Designing a minibinder against a DUF2383 domain-containing protein from Bacillaceae

Target sequence: MENQEKVINELNGFLKGRYMGIHQLENLIYVVEDQSIKNILQDLQQTYKQHAILVAERIQNLGGKPKDGVGFTGTMAEWMSSLKGYPDGNKNILELVKNREAIYGIEYSEEIVKGDLDEESKQLIESIIDEDRQIKERLQTIMETY

Starting binder sequence: MKPSRAERLAAFLARLLERAKTKAEIREVLGALLYVRPLAEDLDDDEKRRIFRAIRAVRALAEEARRRLQ

Folding the sequences together gives this model.
């Protein structure tokens, strides 16, 4: 149980990060006017939601209780408000999203993999990171068409 | 020896700061400090003190770097 508690804590750290990303995408989707960009952001948000579902189920199967997005209060609002002054133009919006995917989707998740994870949980997070790398590459390719 | 969670979060922040070269990238470093804070909430008191010390240090260095970009 002690070893599983450490795994649950790492997975909940990952899960919190995904919820922050989901909420950031919600705010971007609300303010972006271009429907093609809105669709791209919606697809990314759906992918993040699926990742959150998988990690939450893994936590449950370990006997833990997954954190939910309601536990984010003033600190989350501060992080989201740091995005005030969203960039103008489709390419700049995609570049922002790609850069945040690289930082929070990939680099932060790589720190989770270095933590106290059992093999099954590690493989789950590594598969999610691989998907995030593919998303980053797709965003780069799309961005170059604008 | 496996690095602690506070050490891993601090390393993450330090790498972002070290490669930041533009005002926009420094703004992202400052945003990452806000991202890490809720992720540190479940750490024990010693780990929290370590990561918040690192957050303060990274913030100070990021603000100094931002001033130099004029």
């Amino acid at each position: 149980m002690e070893n599983q508690e450490k795994v649950i804590n790492e997975l909940n750290g990952f899960l919190k990060g995904r919820y922050m990303g989901i909420h950031q995408l919600e705010n971007l989707i609300y303010v972006v006017e271009d429907q093609s960009i809105k669709n791209i952001l919606q697809d990314l948000q759906q992918t993040y939601k699926q990742h959150a579902i998988l990690v939450a189920e893994r936590i449950q199967n370990l006997g833990g209780k997954p954190k939910d997005g309601v536990g984010f209060t003033g600190t989350m609002a501060e992080w989201m408000s740091s995005l005030k002054g969203y960039p103008d133009g489709n390419k700049n919006i995609l570049e922002l999203v790609k850069n945040r995917e690289a930082i929070y989707g990939i680099e932060y998740s790589e720190e989770i993999v270095k933590g106290d994870l059992d093999e099954e949980s590690k493989q789950l997070i590594e598969s999610i990171i691989d998907e995030d790398r593919q998303i980053k590459e797709r965003l780069q390719t799309i961005m170059e068409t604008y | 020896m496996k690095p602690s969670r506070a050490e891993r979060l601090a390393a993450f922040l330090a790498r972002l700061l070290e490669r930041a070269k533009t005002k926009a990238e420094i703004r992202e470093v400052l945003g990452a400090l806000l991202y890490v804070r809720p992720l540190a909430e479940d750490l024990d008191d010693d780990e929290k003190r370590r990561i918040f010390r690192a957050i303060r240090a990274v913030r100070a260095l990021a603000e100094e770097a931002r001033r130099r970009l004029q």

Every structure and every effect on binding described here is a computer prediction, not a measurement.

What happens when the starting binder takes the mutations R5→I/R15→S/L39→M?

Result: Predicted affinity decreases sharply. The binder's R5 and R15 form salt bridges with the target's E10 and E111, which neither replacement can keep, and M39 lacks the leucine's contact with target Y108. Lost charge pairing may contribute. The starting design remains the running best.

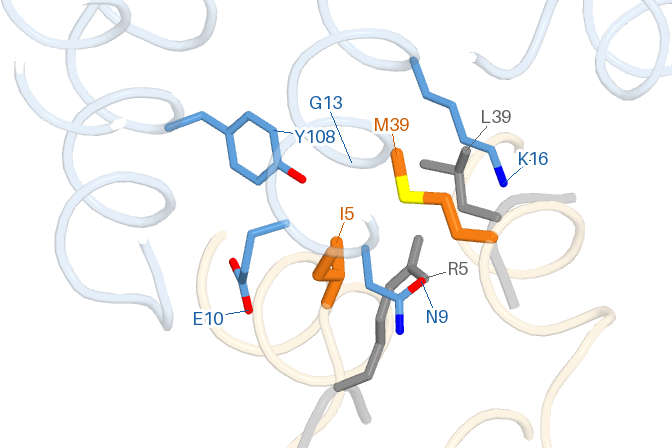
R5→I/L39→M near target E10, K16 and Y108, with the old binder overlaid on the new pose, old side chains gray, new ones orange and target residues blue. Dashes in these pictures mark polar contacts in a single prediction; the text follows the consensus of the predictions, so the two can differ.

How does the binder fare with R19→D/E28→Y/G31→Y?

Result: The effect is strongly negative, and no reliable binding arrangement is predicted. Binder R19 and E28 originally pair with target E107 and R100. Aspartate may repel E107, while a tyrosine replacing the tiny G31 might crowd target W79, S82 and Y104.

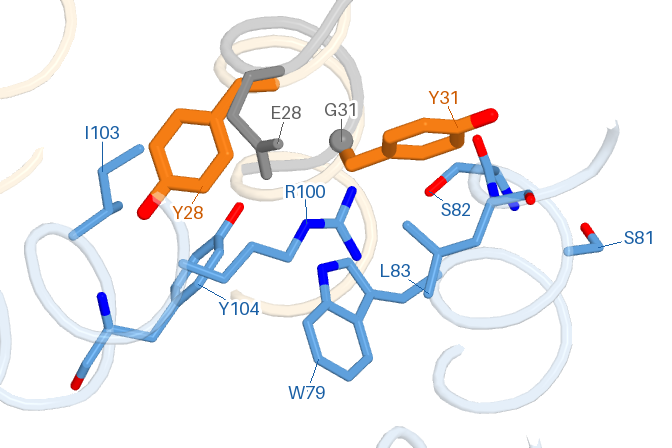
E28→Y/G31→Y overlaid on the earlier pose, near target W79, S82, R100 and Y104.

What does G31→N/Y35→F/P38→A do to the binder?

Result: The modelled interface improves, and this candidate becomes the running best. In the binder's second helix, N31 rests against target S82, where glycine had only a glancing contact. F35 keeps the tyrosine's partners, target G17, M20, W79, Y104 and Y108, suggesting that this largely nonpolar pocket needs no hydroxyl. A38 retains proline's contacts and adds target M76. Any of these mutations could be responsible.

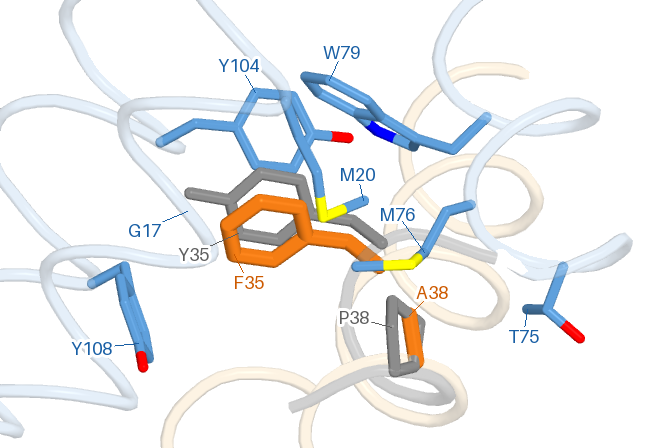
Y35→F/P38→A among target M20, T75, M76, W79, Y104 and Y108.

What follows from adding K2→P/A11→S/K21→R to the running best?

Result: The predicted effect is negative, so these mutations are dropped. Binder P2 loses the lysine's hydrogen bond to the backbone of target G115, S11 only grazes target E111, and position 21 has no lasting contact either way. Elsewhere, binder E28 loses its bonds to target R100 and Y104, which may matter more than the local changes.

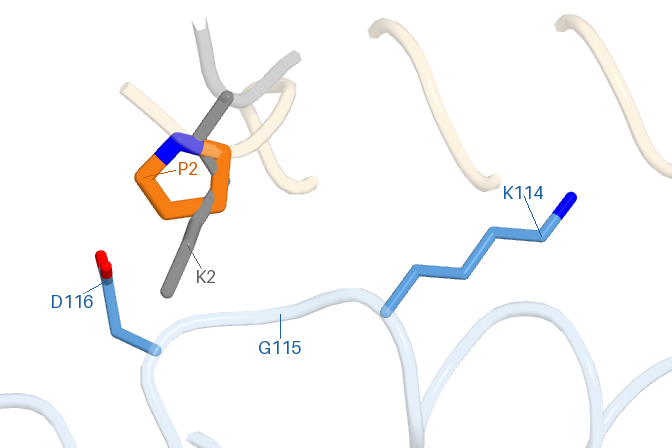
K2→P beside target K114, G115 and D116.

How does the running best respond to E28→Y/F35→W/E41→S?

Result: A large deterioration leaves the model without a trustworthy complex. The mutations remove the acids that pair with target R100 and K16, and enlarge the binder ring lying between target M20 and W79. Tryptophan may be too bulky there, though its effect is not isolated.

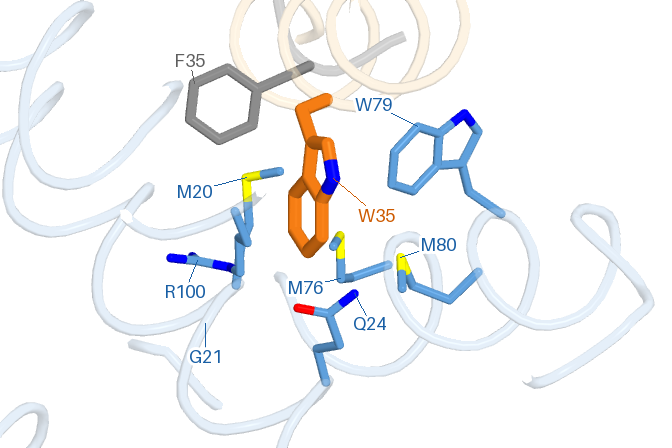
F35→W near target M20, M76, W79 and M80.

What if the binder carries E28→R/N31→Y/E41→Q?

Result: Predicted affinity decreases greatly. Binder R28 lies against target N99 and I103, without the glutamate's bonds to R100 and Y104. Y31 only skims target S82 and Y104, and neutral Q41 gives up the salt bridge to target K16. These lost charge pairs are a plausible cause.

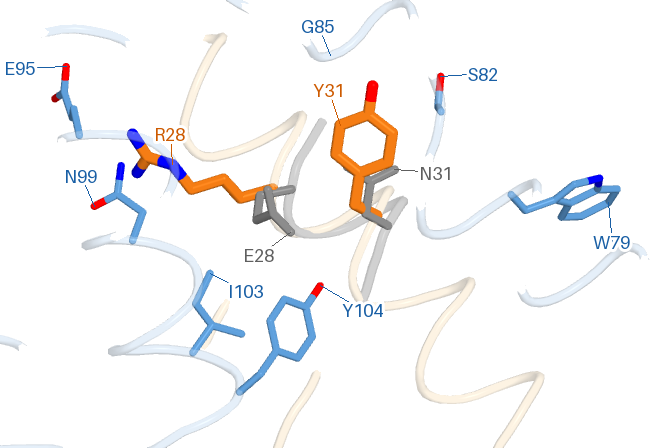
E28→R/N31→Y near target S82, N99, I103 and Y104.

Where does L16→A/R19→Y/A38→K take the running best?

Result: The predicted effect is heavily negative, with no dependable placement of the binder. Its L16 previously touches target I103 and its R19 pairs with target E107. Besides replacing both, this candidate puts a long, charged lysine where alanine fits against target M20, T75 and M76, probably an awkward setting for it.

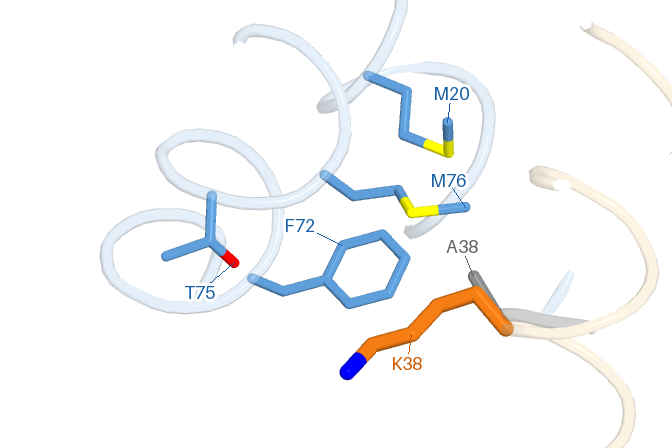
A38→K near target M20, F72, T75 and M76.

What comes of E28→L/N31→S/F35→V in the binder's second helix?

Result: The modelled interface deteriorates markedly. Binder V35 still meets target M20, W79 and Y104 but no longer reaches G17 or Y108, so it seems to underfill the pocket. S31 gains a hydrogen bond to target Y104, while L28 loses one, along with the salt bridge to target R100.

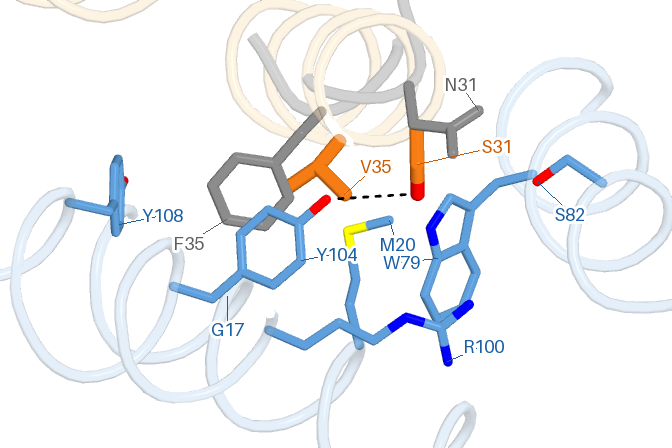
F35→V/N31→S among target M20, W79, S82, Y104 and Y108.

How does R8→L/F12→M/L34→F affect the binder?

Result: Predicted affinity decreases steeply, and the binder's position becomes uncertain. Leucine cannot reproduce the salt bridge from binder R8 to target E10 or its hydrogen bond to the E111 backbone. The candidate also removes the ring lying against target I103, E107 and Y108, and adds bulk beside target W79. Any of these could unsettle the fit.

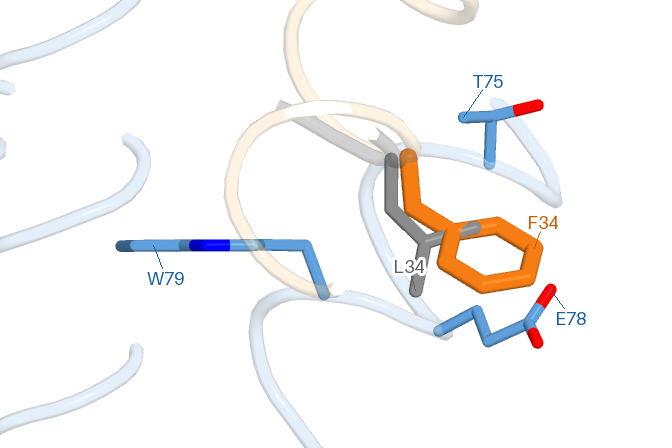
L34→F overlaid on the earlier pose, beside target T75, E78 and W79.

What is the effect of F12→L/L16→M/L34→M, which keeps all these binder positions hydrophobic?

Result: It is strongly negative in the prediction. Binder L12 touches only target E107, whereas phenylalanine also covers I103 and Y108. M16 keeps target I103, and M34 trades T75 for S82. Shape appears to matter as well as hydrophobicity, although binder E28 also loses its hold on target Y104.

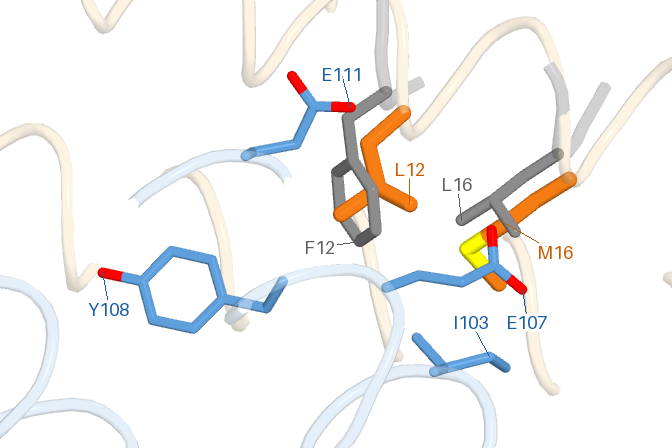
F12→L/L16→M beside target I103, E107, Y108 and E111.

What happens with L16→Q/F35→R/L39→K in the binder?

Result: The modelled interface deteriorates severely, and no credible complex emerges. Polar or charged side chains replace nonpolar ones that touch target I103, the pocket around W79, and Y108. Burying charge is probably costly, and binder K39 might also repel target K16.

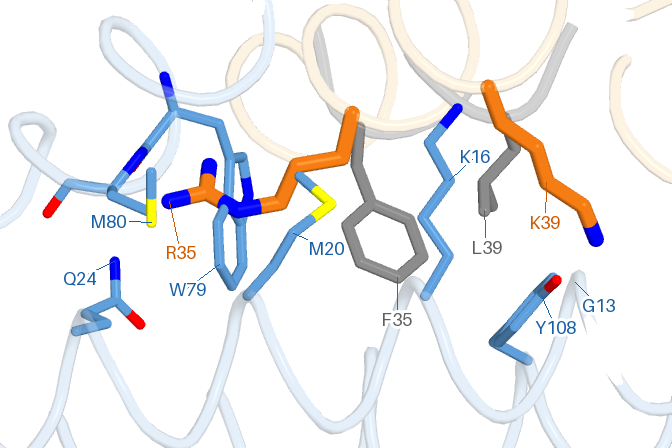
F35→R/L39→K overlaid on the earlier pose, near target K16, M20, W79 and Y108.

How does the running best fare with K2→P/R5→Y/L9→Y?

Result: Predicted affinity increases, making this the new running best. In the binder's first helix, Y5 gives up the salt bridge to target E10 but spreads across N9, E10, G13, Y108 and I112 and hydrogen-bonds to K16. Binder Y9 keeps target Y108, adds E111 and hydrogen-bonds to the I103 backbone. Tyrosine seems to suit both sites by pairing a broad ring with a polar tip. P2 has no lasting contact and also appears in an earlier candidate that fares worse, so the tyrosines are the likelier source of the gain.

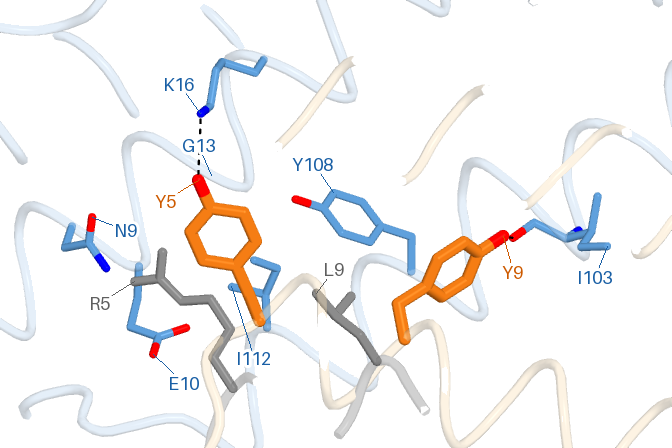
R5→Y/L9→Y among target N9, E10, G13, K16, I103, Y108 and I112.

What does L16→N/E28→D/L39→M do to this running best?

Result: There is a large decrease in predicted affinity, which the contacts do not readily explain. Binder L16 and E28 now touch the target only lightly. N16 loses that touch, but D28 gains a hydrogen bond to target N99, and M39 extends to target G13, G17 and M20 while keeping K16 and Y108. Broader contact does not guarantee a better prediction.

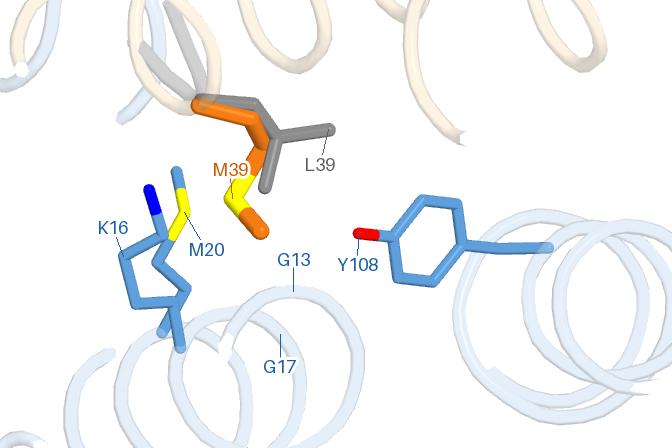
L39→M among target G13, K16, G17, M20 and Y108.

What if the binder takes N31→T/L39→A/E41→Y?

Result: The binder shifts, and the modelled interface deteriorates badly. Its A39 loses the leucine's contacts with target K16 and Y108, Y41 leaves target T73 and T75, and T31 gives up S82 for a faint touch on M20. The second helix seems to lose support at several points together.

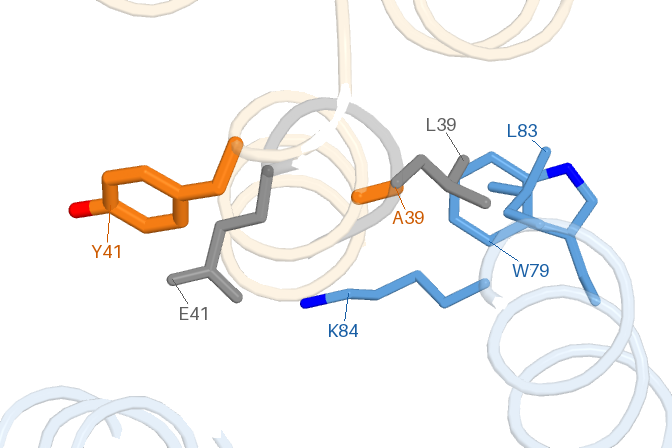
L39→A/E41→Y with target W79, L83 and K84, the old binder overlaid on the new pose.

How does the binder respond to Y9→R/A38→I/L43→K?

Result: The predicted effect is sharply negative, and the binder moves. Its R9 keeps target Y108 but loses E111 and the hydrogen bond to I103. I38 adds target M76 to M20 and T75, while K43 loses a slight touch on target K16. Binder Y5 also loses its bond to K16, suggesting a disturbed first helix.

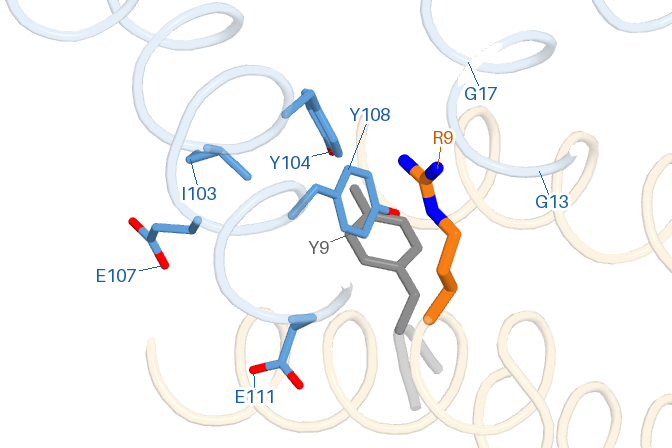
Y9→R near target I103, Y104, E107, Y108 and E111.

What follows from the binder mutations Y9→D/A32→G/A38→R?

Result: Predicted affinity decreases substantially as the binder changes position. Its D9 hydrogen-bonds to target Y108 in place of I103, G32 exchanges packing against target Y104 for a backbone hydrogen bond, and R38 leaves T75 and pairs with target E78. These polar links apparently cannot offset the lost fit, which includes binder Y5's contacts with target N9, G13 and K16.

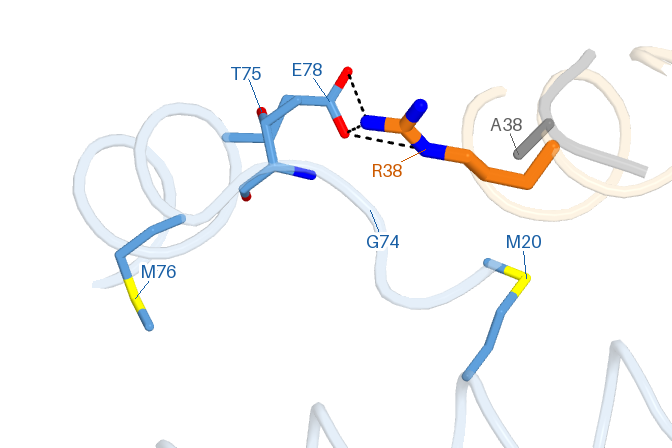
A38→R near target M20, T75, M76 and E78.

Where does L16→E/F35→S/E41→H leave the binder?

Result: Its modelled interface deteriorates greatly. Binder S35 keeps only target M20, losing G17, W79, Y104 and Y108. E16 makes no lasting contact, and H41 moves from target T73 and T75 to G71 and F72. As with valine, an underfilled pocket at position 35 is a likely contributor.

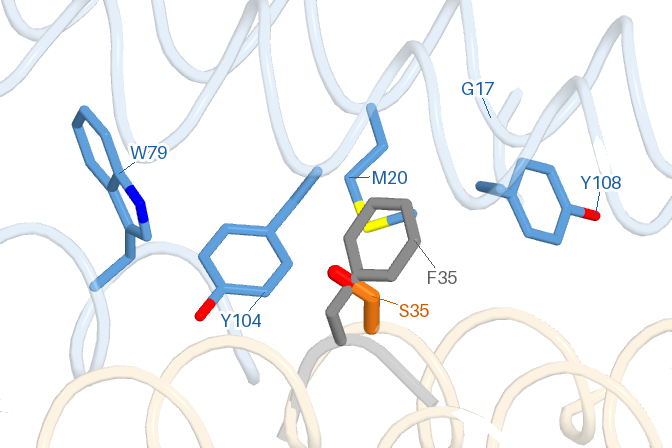
F35→S among target G17, M20, W79, Y104 and Y108.

What comes of R8→H/E28→D/L43→N in the running best?

Result: The predicted effect is strongly negative. Binder H8 merely brushes target E111, without the arginine's hydrogen bond there or its salt bridge to E10, probably because histidine is shorter and mostly neutral. D28 and N43 replace residues with only marginal contacts. Binder Y5 and L39 also lose their hydrogen bonds to target K16.

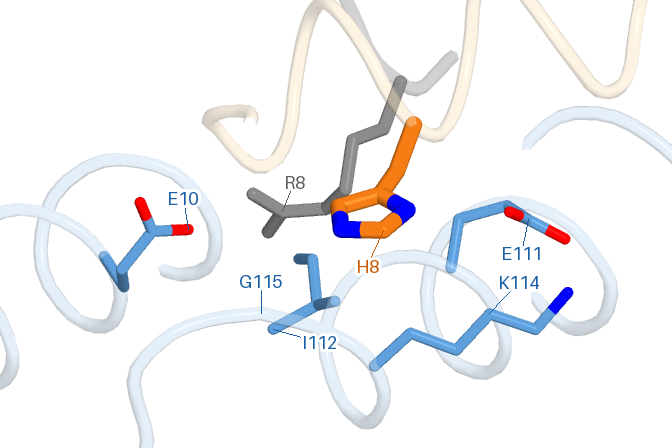
R8→H near target E10, E111, I112 and K114.

The best design overall combines G31→N/Y35→F/P38→A with K2→P/R5→Y/L9→Y. Its interface is modelled with confidence, and its predicted affinity is far higher than that of the start.

Final binder sequence: MPPSYAERYAAFLARLLERAKTKAEIREVLNALLFVRALAEDLDDDEKRRIFRAIRAVRALAEEARRRLQ

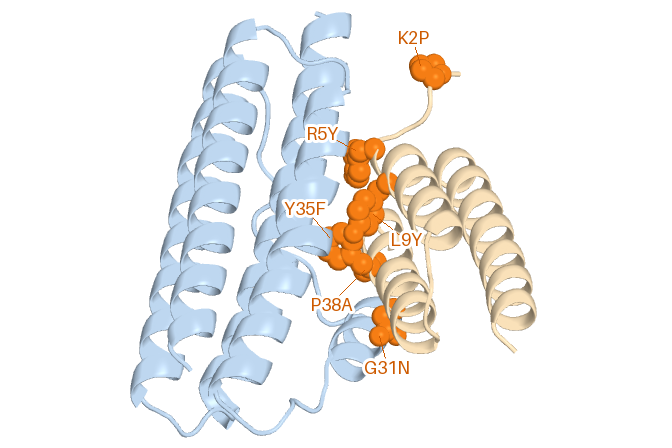
The final complex, with the target pale blue, the binder pale orange and side chains that differ from the start as orange spheres.

Since every candidate carries several mutations, preferences at single positions are inferences. On the binder's first helix, the predictions favor tyrosines at 5 and 9, which lie against target Y108 and hydrogen-bond to K16 and the I103 backbone, respectively. They also favor keeping F12 against target E107 and E111, with arginines at 8 and 15 to pair with target E10 and E111.

On the second helix, they favor phenylalanine at 35, filling the pocket of target G17, M20, W79, Y104 and Y108. Around it, the best design has N31 against target S82, small alanines at 32 and 38, and leucines at 34 and 39 against target W79 and Y108. At the polar edge, binder R37 pairs with target E78, E41 hydrogen-bonds to T75, and D42 pairs with K16 and K67.

The predictions argue against shrinking, enlarging or charging binder position 35, putting large side chains at 38 or a charge at 9, and giving up R8 or F12. Replacing L16, E28, L39 or E41 also accompanies large predicted losses every time, even though L16 and E28 end up with little contact of their own.